# A minibinder against a Lentimicrobiaceae nucleoside-diphosphate kinase

The binder covered a surface of nucleoside-diphosphate kinase from a Lentimicrobiaceae bacterium made up of an exposed strand rich in glutamate and isoleucine, a neighboring helix, and a loop bearing proline and phenylalanine. The 64-residue starting design laid a short strand along the target's strand and set two helices against the rest. All structures and binding effects described here were inferred by computation, not observed in experiments.

Target sequence: MRSTSDIQEDGFGYNSTMLADYDSFIIIKPKFLRYTDEIIKDLHRHDFIIIEAEEKTLTREEAETIYSCHKGKPFFDELVEYMTSGPCIGMILLSPFSDKYHATEVLLQIKSKYRKRYSIDKTRNVMHCSDSYQSALHEAETFFNQH

Starting binder: MRRRRFRISRRDIRQLRKLRRAWRRSNSSWSGEHLRYYREQIRKLRESFLEKMKKFFKRRRRRR

Predicted starting complex, target first:
Amino acid sequence: MRSTSDIQEDGFGYNSTMLADYDSFIIIKPKFLRYTDEIIKDLHRHDFIIIEAEEKTLTREEAETIYSCHKGKPFFDELVEYMTSGPCIGMILLSPFSDKYHATEVLLQIKSKYRKRYSIDKTRNVMHCSDSYQSALHEAETFFNQH
Amino acid sequence: MRRRRFRISRRDIRQLRKLRRAWRRSNSSWSGEHLRYYREQIRKLRESFLEKMKKFFKRRRRRR
């Protein structure tokens, strides 16, 4: 039997409240969690609010769903194996003063900055940012609401 | 399995989004006083869950 409290909250705006109203979703990748404080400072500087966060190790199914746009590419299996190799932190972000397209552009700039500083390679490249509002809804649902 | 989660209340999320919508509807025609007022309301609401967020990110032993 599923938890009735979880179902009751989801029934009132089942994932749709969380999915429809948040701006952005990011993941700080495994082995880059030590940069979390630095990244959060930049998020706050740009007026982002962390409304939900979770630290966990993704299952293979979760990682395959989040990165499904890369299925069939030669690097896909390596990416999934890396994303399941240890804990990551997923965050849902809201920007109170900008629209979702501006918020996405700012996050991509932040991502580019940290990747330039700390990336090891194209897979071990610090953080994942959803590239659109629709991707953010799908990826966040997978990250927070599975199984 | 232990889940380390932070989540603000749905009531707080609704209040943030309500303030954002009010701000976005009005920002092109408002004076500096109105801008300051809305920013202050958002800051006050954000402060109410800031310590909870800090606990989530700082509860772990340092990562050295």

Each variant was made from the baseline, the best design up to that point, and compared with it. Mutations always refer to the binder.

## The second helix beside the target's strand

The first variant, p.Phe49Asn, replaced a phenylalanine in the binder's second helix that rested against target Ile49. Its predicted effect was strongly positive, and it became the baseline. The binder settled into a somewhat different position, where Asn49 touched target His44, Ile49 and Ile50 and hydrogen-bonded to His44 and the backbone of Ile50. A small amide probably suited this spot because it could satisfy polar groups that a phenyl ring could only cover.

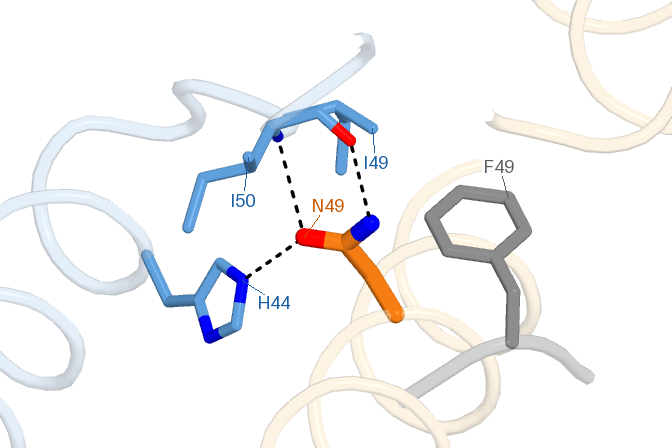
Binder p.Phe49Asn near target His44, Ile49 and Ile50, with the old binder laid onto the new pose, the old side chain gray, the new one orange and target residues blue. Only one of the repeated predictions is pictured each time, with dashes for its possible hydrogen bonds; the description keeps to bonds found in a majority of the models.

## The binder's strand and the start of the first helix

In p.Phe6Asn, the same exchange was made on the binder's strand, where Phe6 lay across target Ile50, Ile51, Glu52 and Ala53 and paired with the Ala53 backbone. This variant ranked far lower than the baseline. Asn6 kept the backbone hydrogen bond but none of the packing, the binder moved, and its Asn49 lost the bond to target His44. The ring had likely filled a nonpolar patch and helped hold the helices in place.

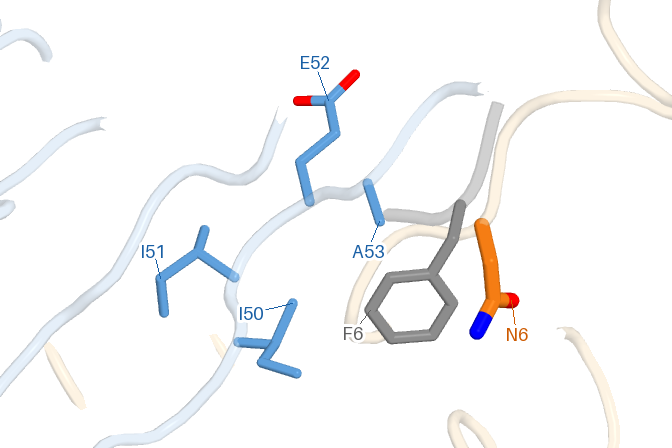
Binder p.Phe6Asn beside target Ile50, Ile51, Glu52 and Ala53.

Further out along the strand, p.Arg4Asn changed a residue that only grazed target Ala53, Glu54 and Glu55. It was predicted to be neutral and was not kept. Asn4 made a backbone hydrogen bond with Glu55, an interaction that requires no particular side chain.

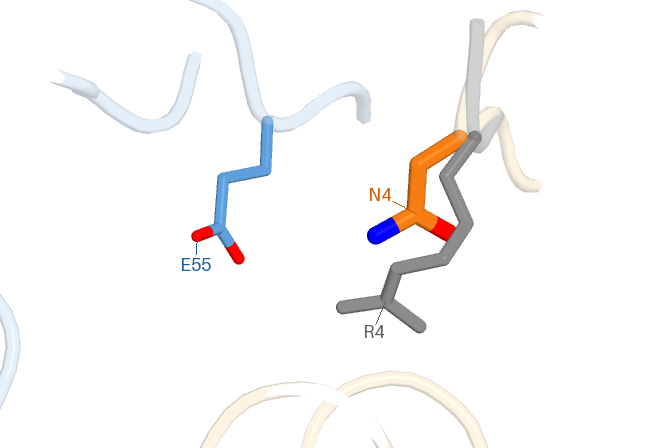
Binder p.Arg4Asn next to target Glu55.

The mutation p.Arg10Glu reversed a charge in the first helix, at a position with no lasting hold on the target. The variant scored about level with the baseline, which stayed in place. Glu10 found no consistent partner either, so charge here seemed to matter little.

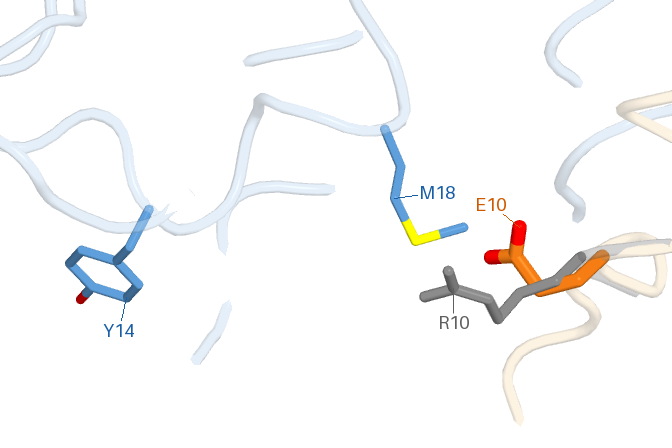
Binder p.Arg10Glu with target Tyr14 and Met18.

Back on the strand, p.Arg5Tyr replaced an arginine that formed salt bridges with target Glu52 and Glu54, leaned on Phe144 and hydrogen-bonded to its backbone. The predicted effect was negligible, and the baseline stood. Tyr5 lay against the same three residues and hydrogen-bonded to Glu52, suggesting that these exposed salt bridges were replaceable.

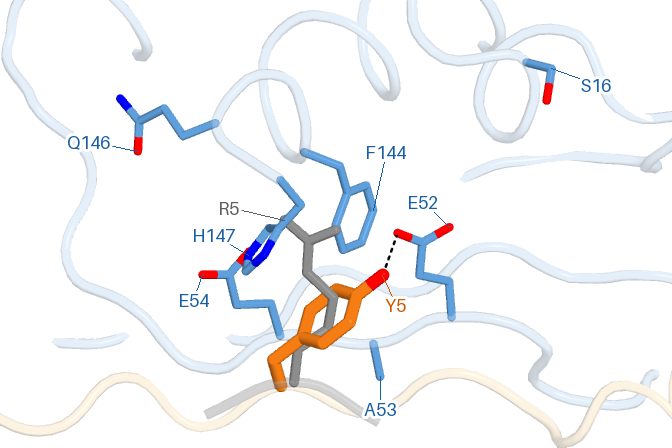
Binder p.Arg5Tyr among target Glu52, Glu54 and Phe144.

## The strand and both helices

The variant p.Arg4Leu + p.Arg7Phe + p.Phe57Met altered the loosely engaged Arg4, removed the salt bridge from Arg7 to target Glu52, and replaced a second-helix ring seated among target Thr36, Ile40, Ile89 and Met91. It was predicted to be deleterious. Leu4 paired with the target's Glu55 backbone and Phe7 rested on Glu52, while Met57 reached only Thr36 and Ile40. Poorer filling of that largely hydrophobic pocket was a plausible cause, although the three mutations could not be separated.

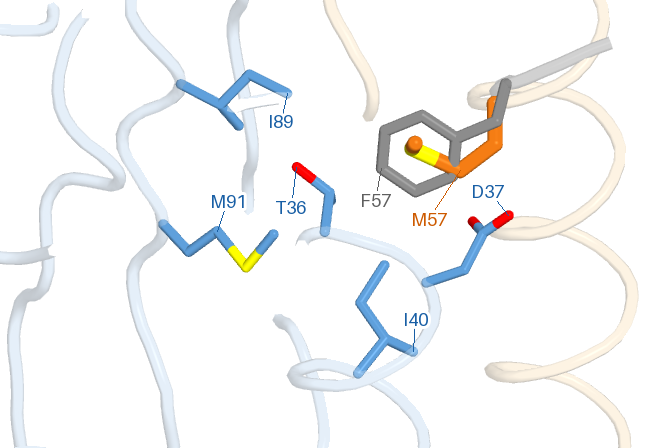
Binder p.Phe57Met facing target Thr36, Ile40, Ile89 and Met91.

In the first helix, p.Arg20Trp replaced an arginine that made a salt bridge with target Asp23, ran along Leu94 and Pro96, and hydrogen-bonded to the Ser95 backbone. The result scored far below the baseline. Trp20 retained only the Pro96 contact, and the binder was displaced. A rigid, uncharged ring apparently could not stand in for a flexible chain whose positive tip reached both a carboxylate and the backbone.

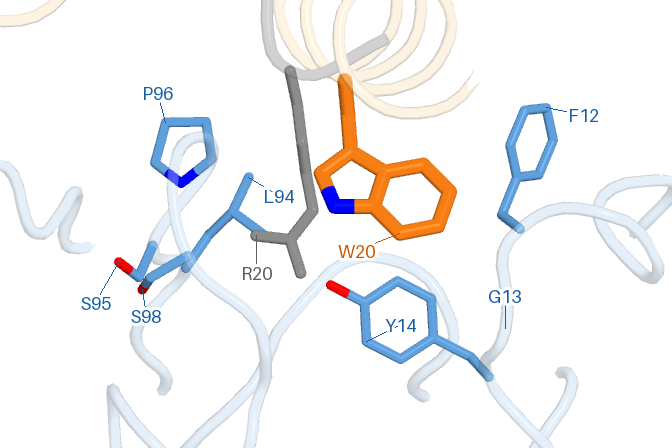
Binder p.Arg20Trp beside target Leu94, Ser95 and Pro96.

With p.Arg7Val + p.Arg21Asn + p.Arg24Phe, the binder gave up the Arg7 salt bridge to target Glu52 and two first-helix arginines that had no regular partners. The combination ranked about the same as the baseline and was set aside. In a slightly different arrangement, Val7 sat against target Glu52, while Asn21 and Phe24 just brushed Met18 and Ser98, respectively. None of the three arginines appeared essential, though offsetting effects remained possible.

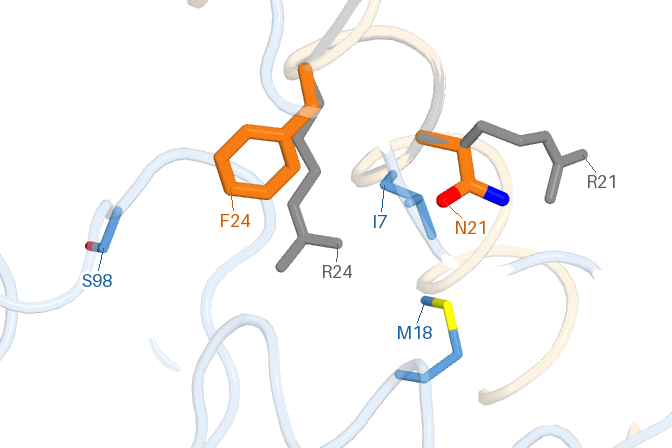
Binder p.Arg21Asn and p.Arg24Phe near target Met18 and Ser98, with the old binder laid onto the new pose.

Next, p.Arg20Asp put a short acidic side chain where the arginine had engaged target Asp23, Leu94, Ser95 and Pro96. The predicted effect was strongly negative. Asp20 made only a hydrogen bond to the target's Phe97 backbone, and although binder Arg17 picked up a salt bridge to Asp23, that did not compensate. Aspartate likely lacked the reach for this site and carried an unsuitable charge near target Asp21 and Asp23.

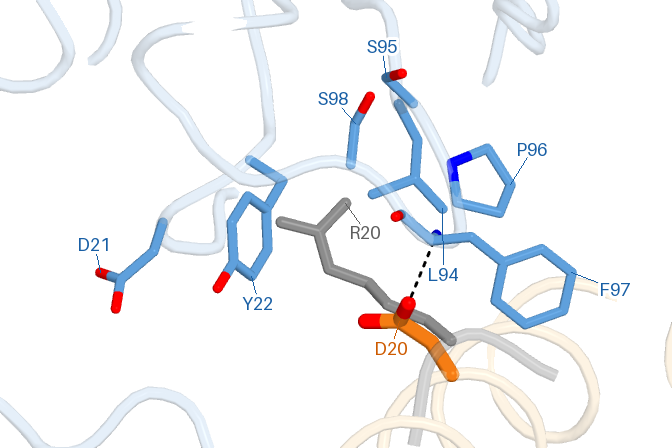
Binder p.Arg20Asp near target Asp21 and the stretch from Leu94 to Ser98.

## The strand pairing and its surroundings

The mutation p.Phe6Lys exchanged the ring covering target Ile50 to Ala53 for a long, charged chain. It ranked lower than the baseline. Like asparagine, lysine preserved only the backbone bond to Ala53, and binder Asn49 again lost its hydrogen bond to target His44. The smaller penalty might have reflected lysine's longer hydrocarbon stem, but the contacts did not explain the difference.

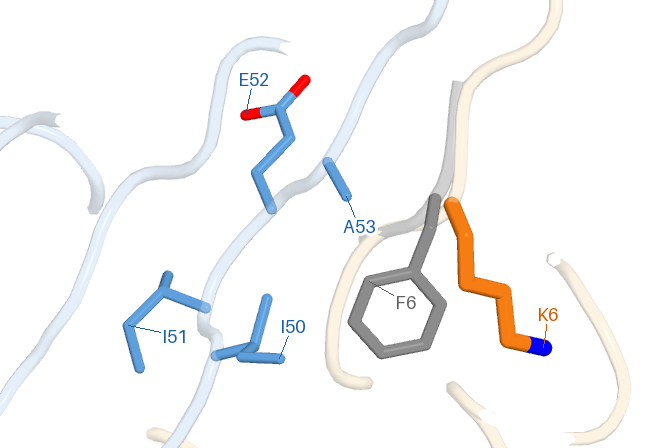
Binder p.Phe6Lys beside target Ile50, Ile51, Glu52 and Ala53.

In p.Arg5Lys + p.Phe6Pro + p.Phe57Met, the residues replaced had touched target Glu52, Glu54 and Phe144, the Ile50 to Ala53 stretch, and the pocket around Ile40, respectively. This variant was predicted to be strongly deleterious, and it could not be placed reliably on the target. Proline has no backbone NH and fits poorly in a paired strand, which made it a likely contributor, but its effect was not isolated.

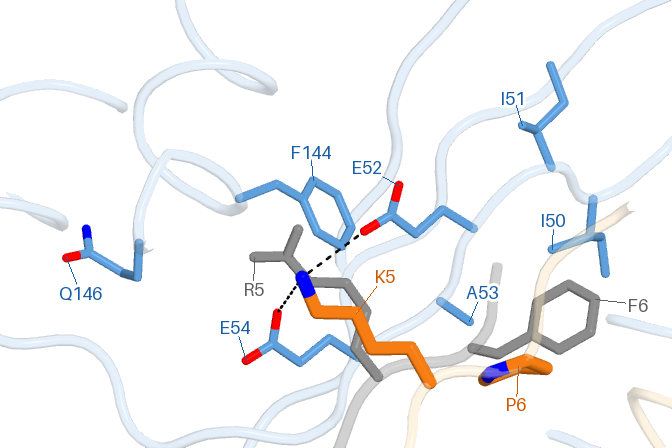
Binder p.Arg5Lys and p.Phe6Pro with target Ile50 to Glu54 and Phe144.

## The first helix and the strand's outer end

The conservative mutation p.Arg10Lys kept the positive charge at a position that stood clear of the target. Its predicted effect was neutral, and it was dropped. Lys10 was just as unengaged as the arginine.

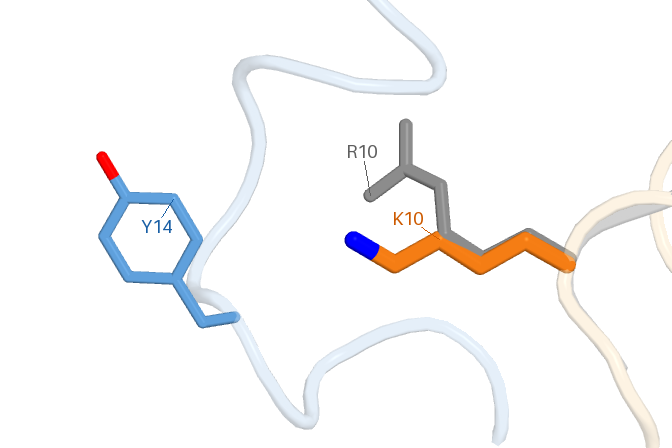
Binder p.Arg10Lys with target Tyr14.

An aromatic ring took the same free position in p.Arg10Tyr. Again the variant scored level with the baseline and was not adopted. Tyr10 skimmed target Met18, presumably burying too little surface to count.

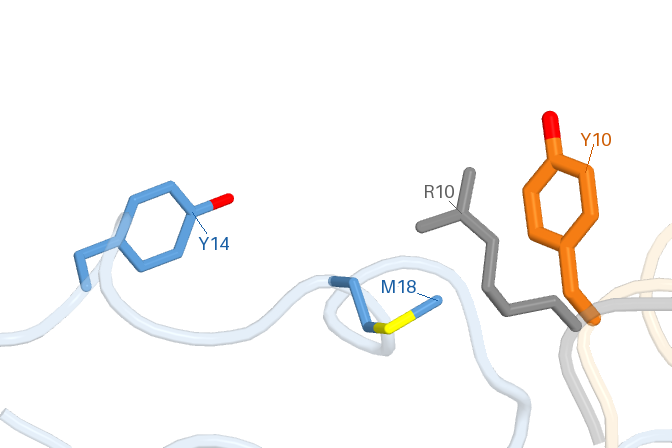
Binder p.Arg10Tyr with target Tyr14 and Met18.

With p.Arg4Ala, the arginine that lightly met target Ala53 to Glu55 was cut back to a methyl group. This was predicted to be neutral, leaving the baseline unchanged. Ala4 made only glancing contact with target Glu54 and Glu55. Taken with the asparagine result, it suggested that the side chain here contributed little.

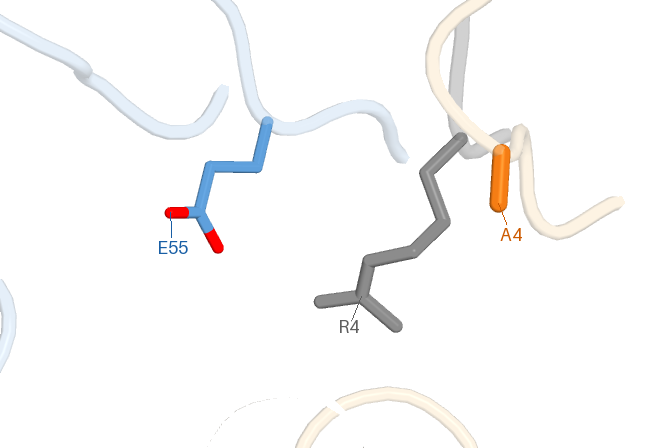
Binder p.Arg4Ala next to target Glu55.

## Positions across the interface

The variant p.Arg3Trp + p.Arg20Tyr + p.Met53Gly changed a loop residue in faint contact with target Glu54, Gln146 and His147, the arginine bound to target Asp23 and the Leu94 to Pro96 stretch, and a second-helix methionine resting on target Ile40 and Ile50. It ranked far lower, with no dependable binding arrangement predicted. Losing Arg20 could have been enough, given the single mutations there. However, glycine also removes packing and tends to weaken helices, so the cause remained unresolved.

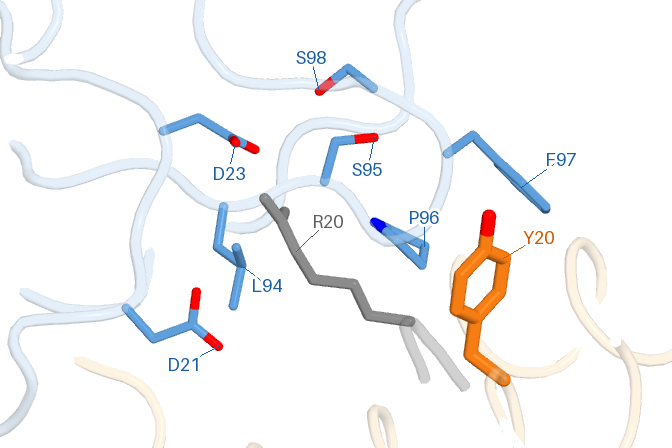
Binder p.Arg20Tyr near target Asp21, Asp23 and Leu94 to Ser98, with the variant laid onto the earlier design's pose.

In p.Arg5Val + p.Arg10Glu + p.Tyr38Phe, the arginine engaging target Glu52, Glu54 and Phe144 was replaced along with two residues lacking stable contacts, one in each helix. The variant scored above the baseline and succeeded it. Val5 touched target Glu54, which gained a salt bridge from binder Arg3, Glu10 remained free, and Phe38 came to rest against target Phe97. Valine favors strands, and dropping the tyrosine hydroxyl may have eased contact between the two rings. Since p.Arg10Glu alone had been neutral, the other two mutations were the likelier contributors, but neither was tested singly.

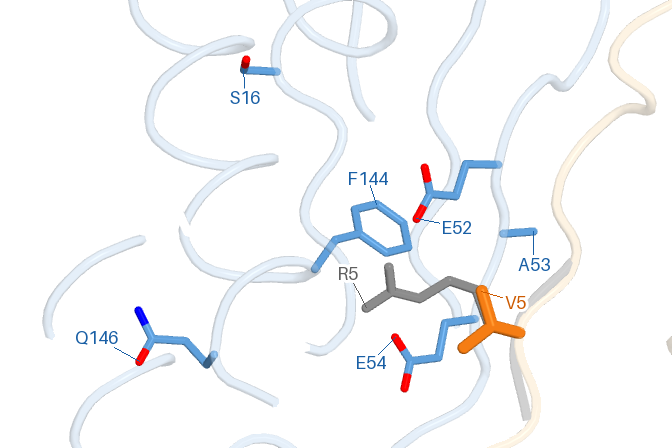
Binder p.Arg5Val near target Glu52, Glu54 and Phe144.

On this new baseline, p.Lys44Arg swapped one basic residue for another at a second-helix position out of touch with the target. It ranked no differently and was not retained. Arg44 also stayed away from the interface, which probably explained the lack of effect.

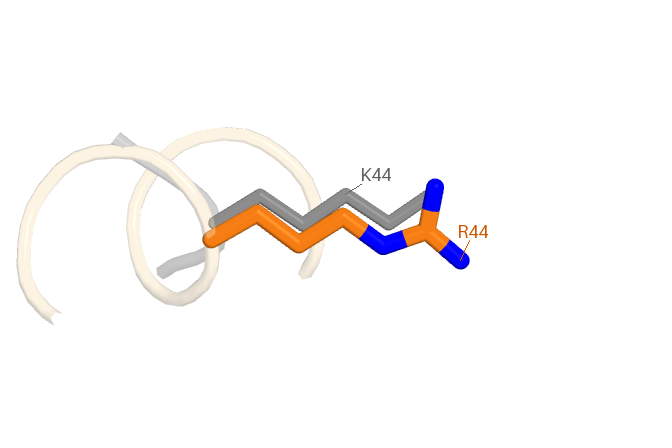
Binder p.Lys44Arg, with no target residue close enough to be drawn.

## The assembled interface

The best design overall was p.Arg5Val + p.Arg10Glu + p.Tyr38Phe + p.Phe49Asn. It ranked far higher than the start, and its interface was predicted with confidence.

Final binder: MRRRVFRISERDIRQLRKLRRAWRRSNSSWSGEHLRYFREQIRKLRESNLEKMKKFFKRRRRRR

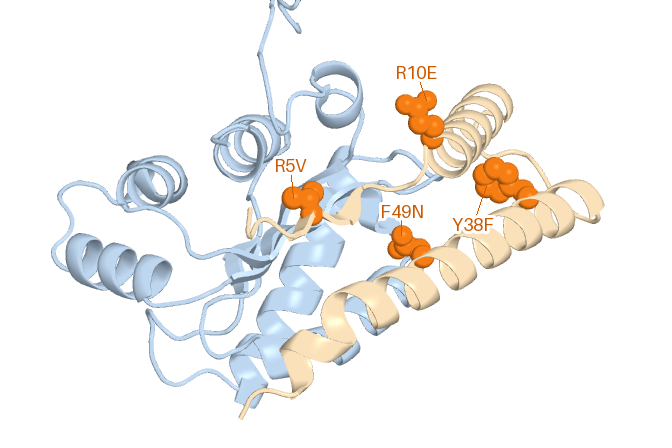
The final complex, with the target pale blue, the binder pale orange and side chains that differ from the start shown as orange spheres.

The predictions favored three anchors on the binder. Position 6 called for phenylalanine, covering target Ile50 to Ala53 while its backbone paired with the strand. Position 20 called for arginine, long enough to lie along target Leu94 and Pro96 and reach Asp21, Asp23 and the Ser95 backbone. At position 49, a small hydrogen-bonding asparagine, meeting target His44 and the Ile50 backbone, was much preferred to phenylalanine.

On weaker evidence from combined mutations, they also favored nonpolar support: binder Phe57 in the pocket of target Thr36, Ile40, Ile89 and Met91, binder Met53 against target Ile40 and Ile50, and binder Phe38 against target Phe97. Binder positions 4, 5 and 10 accepted varied side chains, and the strand's salt bridges from positions 5 and 7 seemed dispensable. The changes to avoid, by these predictions, were polar or charged residues at position 6, aromatic or acidic residues at position 20, and probably proline in the paired strand or glycine at position 53.